The target was a DinB family protein from Paenibacillus.

Target sequence: MQQTEALLEAWLKQRAILEKLLLPIPDHHAGFAPWDGAMTVSELAQHIGASADMFIRLAKTGEGQIGMPPTIECASMKEVRRIVQEWTAKTTEMFKTLTAEDLKTVYHSPFPNLDGPRSKLVRLVIDHEIHHKGQLFVYARMLGVQELPFPL

Starting minibinder sequence: MTPSEKMAADIFDIVLFFSRGSDLSEDELRDLVQLVVDNEGLEPGFIPDEMIESIADRLYEALR

Backbone model:
């Protein structure tokens, strides 16, 4: 099994679950947060999308530094779902260009968890997706959503 | 929470996630926090120096 194909398949599995998770969340709850200062549903969903794209671009280019991923104001879950789908398409396009050579090439970073072979960045995308998607499952349950996909 | 406090919480989480399992000094953690702040292109002083110090102190304790 090709490492790049296996990583893409693993990430797309998690992203597909995220997109399914967002479907039953009522349209007016894009701004819900479980406590003051927590990311809202919209912010957390966009954070997942933008962060994954950032890590894959770092893995492909080897250039730049991590930063805070961009988010925009969303009034509705319809907007949130559209933005996540756009990130999925954009990130998938870049992810498919990754080669075995890209993954073996070192990325130098002052952040210890980013420093090393670029495959490390790609595995981090998957871990980060699972972590934050898990938070969104809790949000959905707090909002009373009954029918949710299996989280893994 | 103020906008600065929200961003500080996000910065804390980012640096913690990327530094977990390491033995970085408080000074090294402060430098990483500053790197994230600098990359955001914020107005000067949006994240005050004492807030940066506080984030670094909390990270050091969390990673001990």
């Amino acid at each position: 099994m090709q490492q790049t194909e296996a990583l893409l398949e693993a990430w797309l599995k998690q992203r597909a679950i995220l997109e399914k998770l967002l479907l039953p969340i009522p349209d007016h709850h894009a701004g819900f947060a479980p406590w003051d200062g927590a990311m809202t549903v919209s912010e957390l969903a966009q954070h997942i999308g933008a962060s994954a794209d950032m890590f894959i671009r770092l893995a492909k280019t080897g250039e730049g530094q991590i930063g805070m991923p961009p988010t925009i104001e969303c009034a509705s879950m319809k907007e949130v779902r559209r933005i996540v789908q756009e990130w999925t398409a954009k990130t998938t396009e870049m992810f498919k260009t990754l080669t075995a050579e890209d993954l073996k090439t070192v990325y130098h970073s002052p952040f210890p968890n980013l420093d090393g072979p670029r495959s490390k960045l790609v595995r981090l995308v998957i871990d980060h997706e699972i972590h934050h998607k898990g938070q969104l499952f809790v949000y959905a349950r707090m909002l009373g959503v009954q029918e949710l996909p299996f989280p893994l | 929470m103020t906008p600065s406090e929200k961003m500080a919480a996000d910065i804390f989480d980012i640096v913690l996630f990327f530094s977990r399992g390491s033995d970085l000094s408080e000074d090294e953690l402060r430098d990483l926090v500053q790197l994230v702040v600098d990359n955001e292109g914020l107005e000067p002083g949006f994240i005050p120096d004492e807030m940066i110090e506080s984030i670094a102190d909390r990270l050091y304790e969390a990673l001990r």

All structures and binding effects described here were predicted by computation, and none was measured.

The first variant changed I to F at binder position 11, in helix 1, and predicted affinity was much lower. I11 had only grazed target M68, and with F11 the binder could not be placed reliably. The ring may have been too bulky for this site.

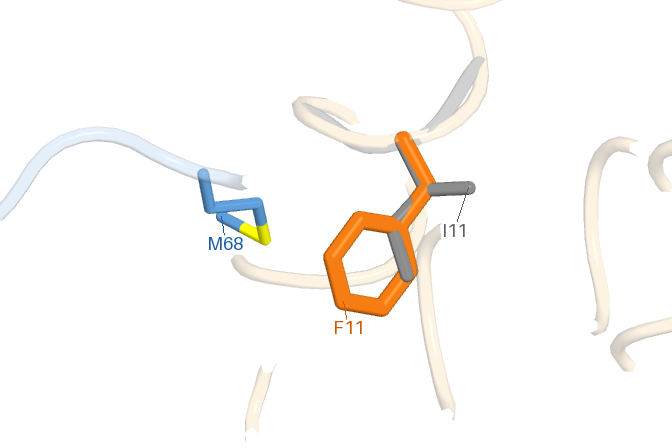
I to F at position 11, laid onto the earlier pose, with the old side chain gray, the new one orange and target M68 blue. These views use one predicted model apiece and draw its polar contacts as dashes; the discussion ignores those that don't recur across predictions.

Changing D to R at position 10 and I to F at position 14, both in helix 1, was strongly favored by the calculation, giving the best design so far. Both old residues had rested against target M68. R10 kept little of that contact, while F14 spread across target I66, G67, M68 and F111. The ring plausibly covered this hydrophobic patch better, although neither mutation was tested alone.

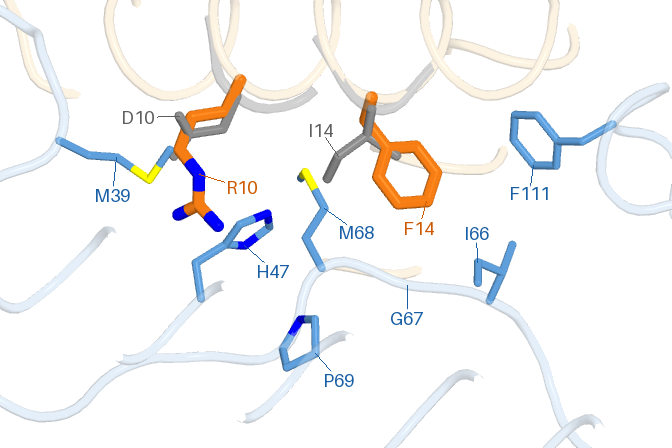
D to R at position 10 and I to F at position 14, with target residues including I66, M68 and F111.

Pairing R to I at position 10 with L to E at position 35, in helix 2, was predicted to be very damaging. I10 lay against target M39 and M68, and binder F14 gained target F55, but E35 lost leucine's light contact with target F111. A carboxylate beside nonpolar residues, or the loss of arginine, may have outweighed the added packing.

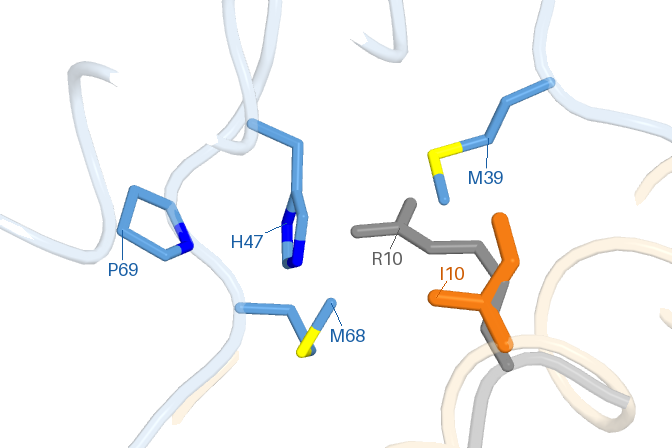
R to I at position 10, with target M39, H47, M68 and P69.

With S to P at position 22 and L to R at position 24, the modelled interface deteriorated sharply. Both loop residues had leaned on target P112. R24 still did and hydrogen-bonded to the target's P110 backbone, but P22 hardly reached P112, and binder R20 lost its backbone hydrogen bond to target N113. The pair may have distorted the loop.

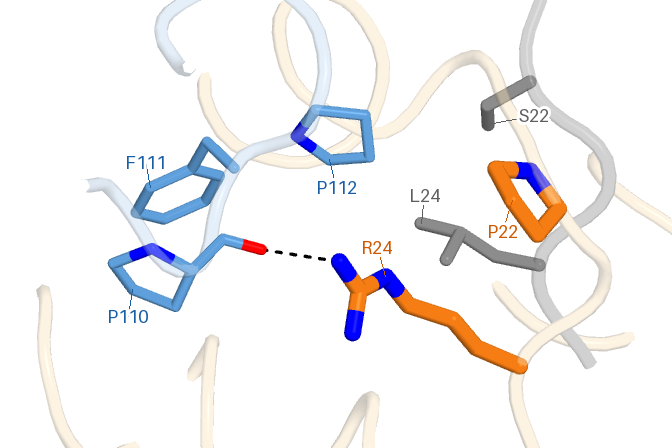
S to P at position 22 and L to R at position 24, with target P110, F111 and P112.

The mutation L to A at position 32, in helix 2, had a large negative predicted effect. Leucine had covered target P110 and F111, whereas alanine reached only F111, suggesting that this design depended on the longer side chain to engage P110.

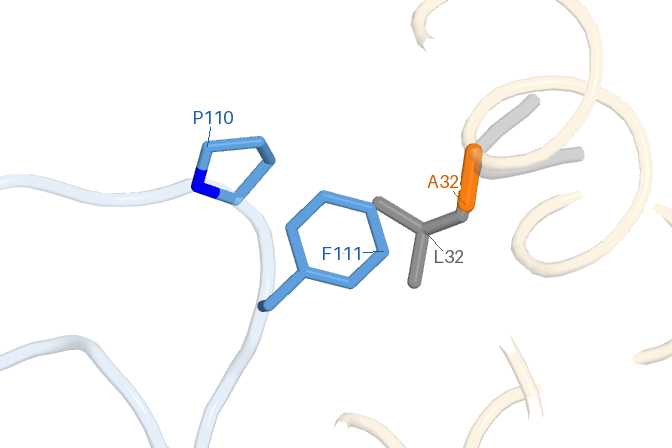
L to A at position 32, with target P110 and F111.

A variant combining K to E at position 6 with L to K at position 32 was heavily disfavored by the calculation. In helix 1, K6 had touched target G37 and formed a salt bridge with target E43, while E6 held no lasting contact. The binder shifted pose, with K32 still against target P110 and F111 and hydrogen-bonded to the P110 backbone. Charge repulsion and partial burial of lysine were both possible costs.

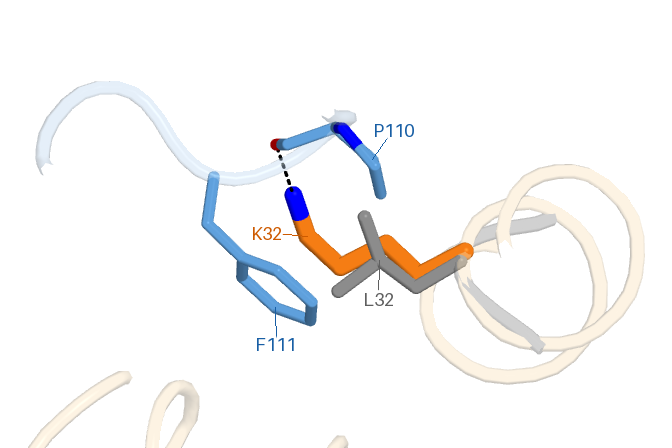
L to K at position 32 beside target P110 and F111, with the old binder laid onto the new pose.

Changing L to W at position 35 and N to L at position 39 gave far lower predicted affinity. These helix 2 residues had made only glancing contacts, L35 with target P110 and F111, and N39 with target Q65 and I66. No dependable pose emerged, so there were no new contacts to explain the loss.

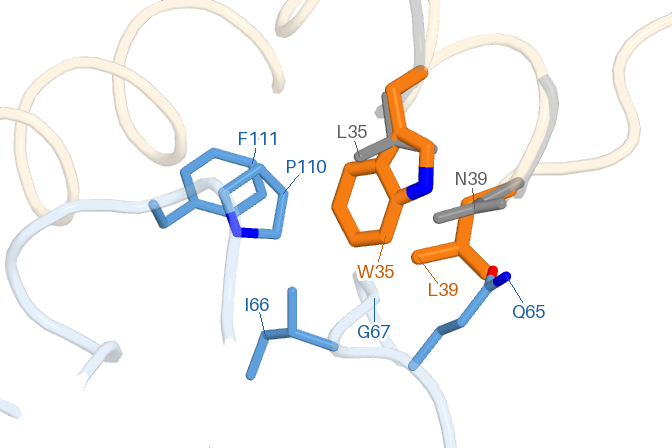
L to W at position 35 and N to L at position 39, laid onto the earlier pose near target Q65, I66, P110 and F111.

For F to L at position 18, in helix 1, predicted affinity was higher, and this became the best design so far. Leucine retained target F55, F111 and L114 and the backbone hydrogen bond with target N113, giving up L124. Binder L35 settled against target F111, while binder F14 and V15 left it and the K6 salt bridge disappeared. The contacts did not readily explain the gain.

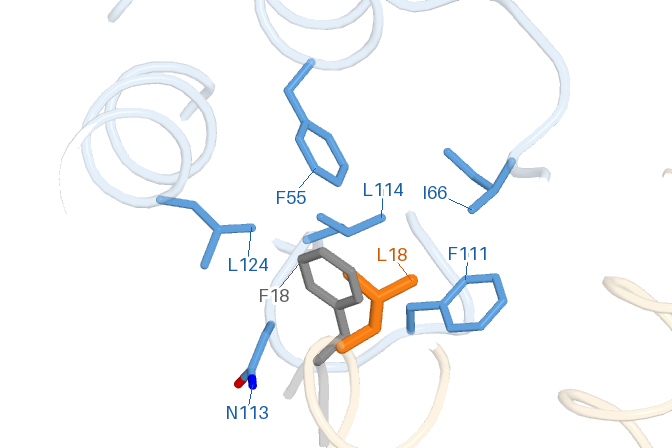
F to L at position 18, with target residues including F55, F111, L114 and L124.

The calculation strongly disfavored N to V at position 39. Asparagine had sat against target Q65 and hydrogen-bonded to the target's I66 backbone, and the variant had no reliable pose. Valine lacks a polar group and suits helices poorly, either of which could have mattered.

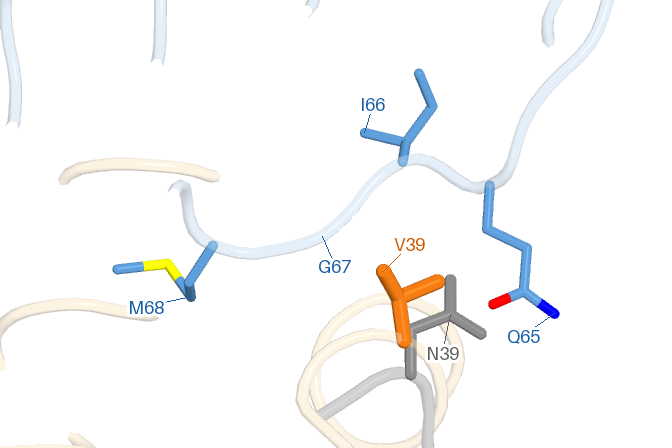
N to V at position 39, laid onto the earlier pose near target Q65, I66, G67 and M68.

On its own, L to Y at position 35 left predicted affinity about the same and was not kept. Tyrosine preserved the contact with target F111 and added packing and a hydrogen bond to the backbone at target I66. The cost of removing water from its hydroxyl may have offset these gains.

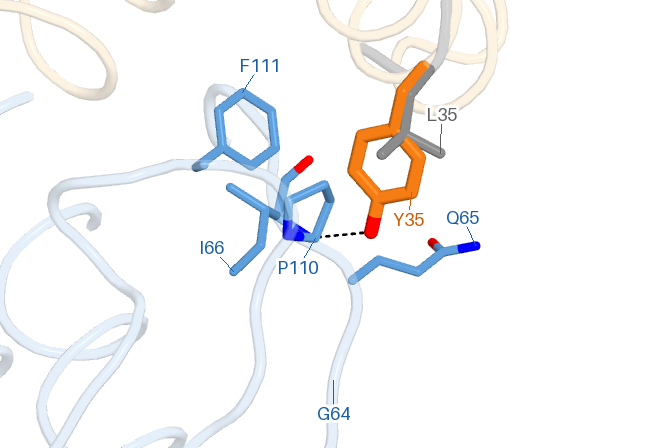
L to Y at position 35, with target residues including I66 and F111.

The predicted effect of K to Q at position 6 with E to L at position 40 was negative. Q6 touched target G37 as lysine had. In the loop after helix 2, L40 stayed against target M68 but lost glutamate's hydrogen bond to its backbone, a plausible cost that this pair did not isolate.

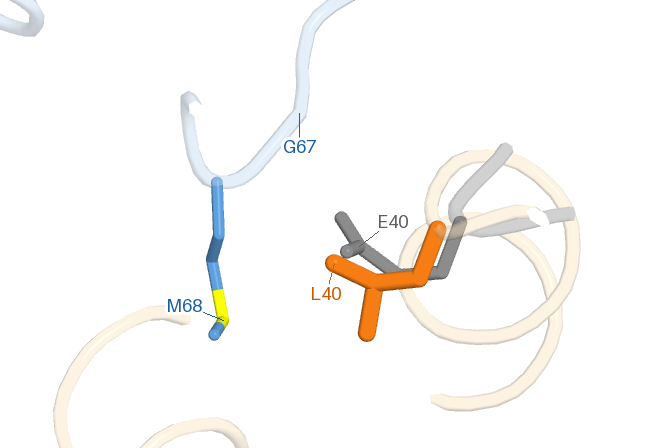
E to L at position 40, with target G67 and M68.

The mutation E to S at position 40 was predicted to be advantageous and was carried forward. Serine kept both the packing against target M68 and the hydrogen bond to its backbone. A short, neutral side chain may have made that bond at less cost than a flexible, charged one.

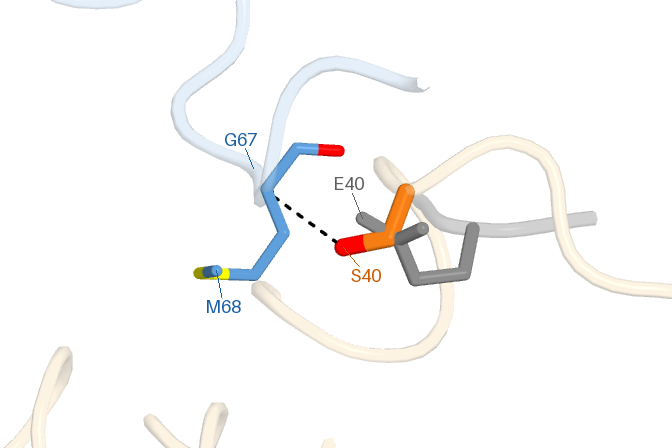
E to S at position 40, with target G67 and M68.

Together, L to F at position 18 and L to A at position 32 were predicted to be tolerated, with no gain, and were not kept. F18 traded target F55 for I66 and lost the backbone bond with target N113. This time A32 reached both target P110 and F111, as leucine did. That, or new contacts from binder R10 and F14, may explain why the earlier penalty did not recur.

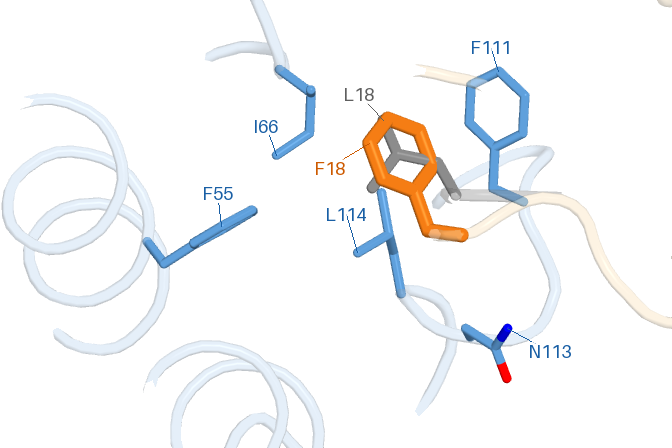
L to F at position 18, with target F55, I66, F111, N113 and L114.

Predicted affinity was essentially unchanged by K to N at position 6, so lysine stayed. Asparagine kept target G37 but lost the salt bridge that K6 now made with target D36, while binder R10 gained a hydrogen bond to the G37 backbone. The salt bridge appeared dispensable.

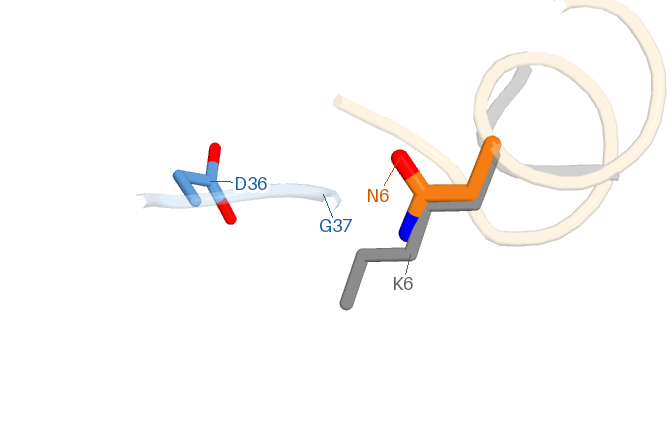
K to N at position 6, with target D36 and G37.

With M to N at position 1 and L to Y at position 35, the modelled interface improved, giving the best design so far. At the binder's tip, N1 kept methionine's contacts with target D36 and added a hydrogen bond to its backbone. Y35 extended beyond target F111 to Q65, I66 and P110, hydrogen-bonding to Q65 and the I66 backbone. Tyrosine had been neutral alone, but before S40 was introduced, so neither mutation could take sole credit.

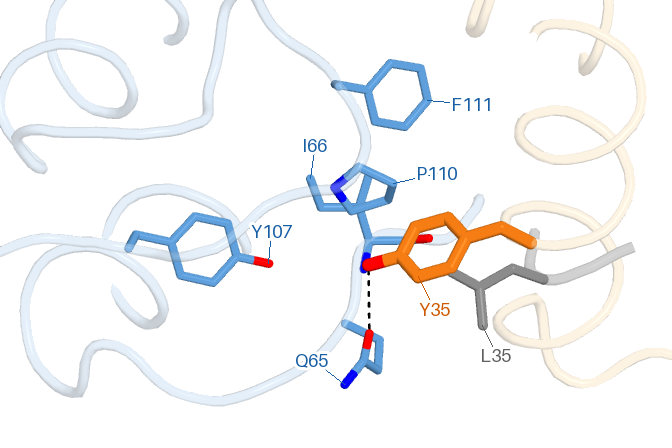
L to Y at position 35, with target Q65, I66, Y107, P110 and F111.

The predicted effect of V to F at position 36, in helix 2, was neutral, and valine was retained. Valine had touched only target F111, and the ring added I66, G67 and M68. Binder F14 lost target I66, suggesting that the two rings competed for the same surface.

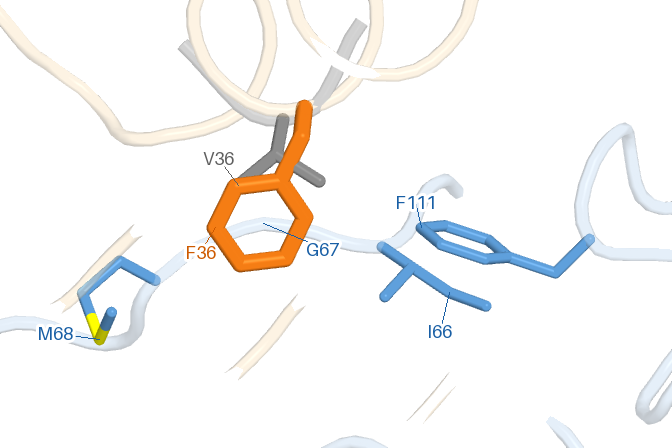
V to F at position 36, with target I66, G67, M68 and F111.

After L to M at position 24, predicted affinity was lower. Methionine kept target P112 and added N113, but among other shifts, binder V15 and L18 lost target F111. The longer side chain may have unsettled the neighboring packing.

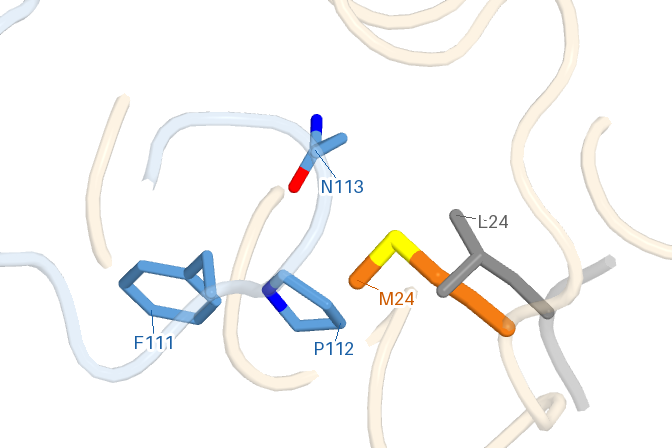
L to M at position 24, with target F111, P112 and N113.

The best design overall carried N1, R10, F14, L18, Y35 and S40, and its predicted affinity was much higher than that of the starting binder.

Final sequence: NTPSEKMAARIFDFVLFLSRGSDLSEDELRDLVQYVVDNSGLEPGFIPDEMIESIADRLYEALR

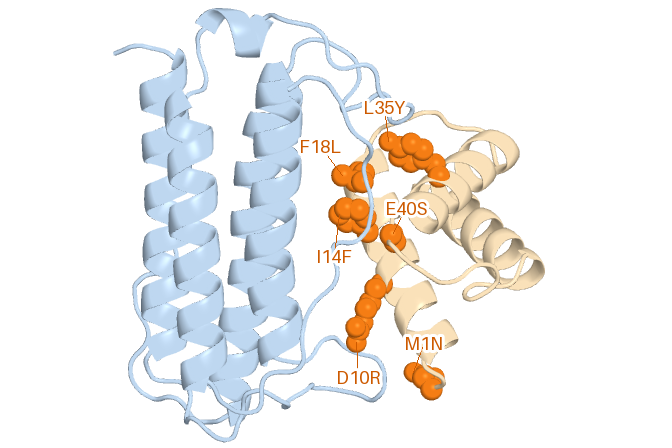
The final complex, with the target pale blue, the binder pale orange and the side chains that differ from the start as orange spheres.

Against this target, the predictions favored a hydrophobic center. In helix 1, aromatic F14, introduced together with R10, covered target H47, F55, I66 and M68, and R10 formed a salt bridge with target E43. Binder F17, never varied, lay against target L124, D127, H128 and H131. Leucine was preferred to phenylalanine at position 18 in the direct comparison, and it surrounded target F111 along with binder V15, L32, Y35 and V36. Leucine also suited position 24, against target P112.

At the edges, the predictions favored neutral polar groups: asparagine at 39 beside target Q65, serine at 40 bonded to the target's M68 backbone, and N1 paired with Y35. They argued against a ring at 11, methionine at 24, nonpolar replacements at 39, and shortening 32 where that lost target P110. Proline at 22, charges at 24, 32 or 35, and leucine at 40 appeared only in disfavored pairs, so the case for avoiding each was less certain.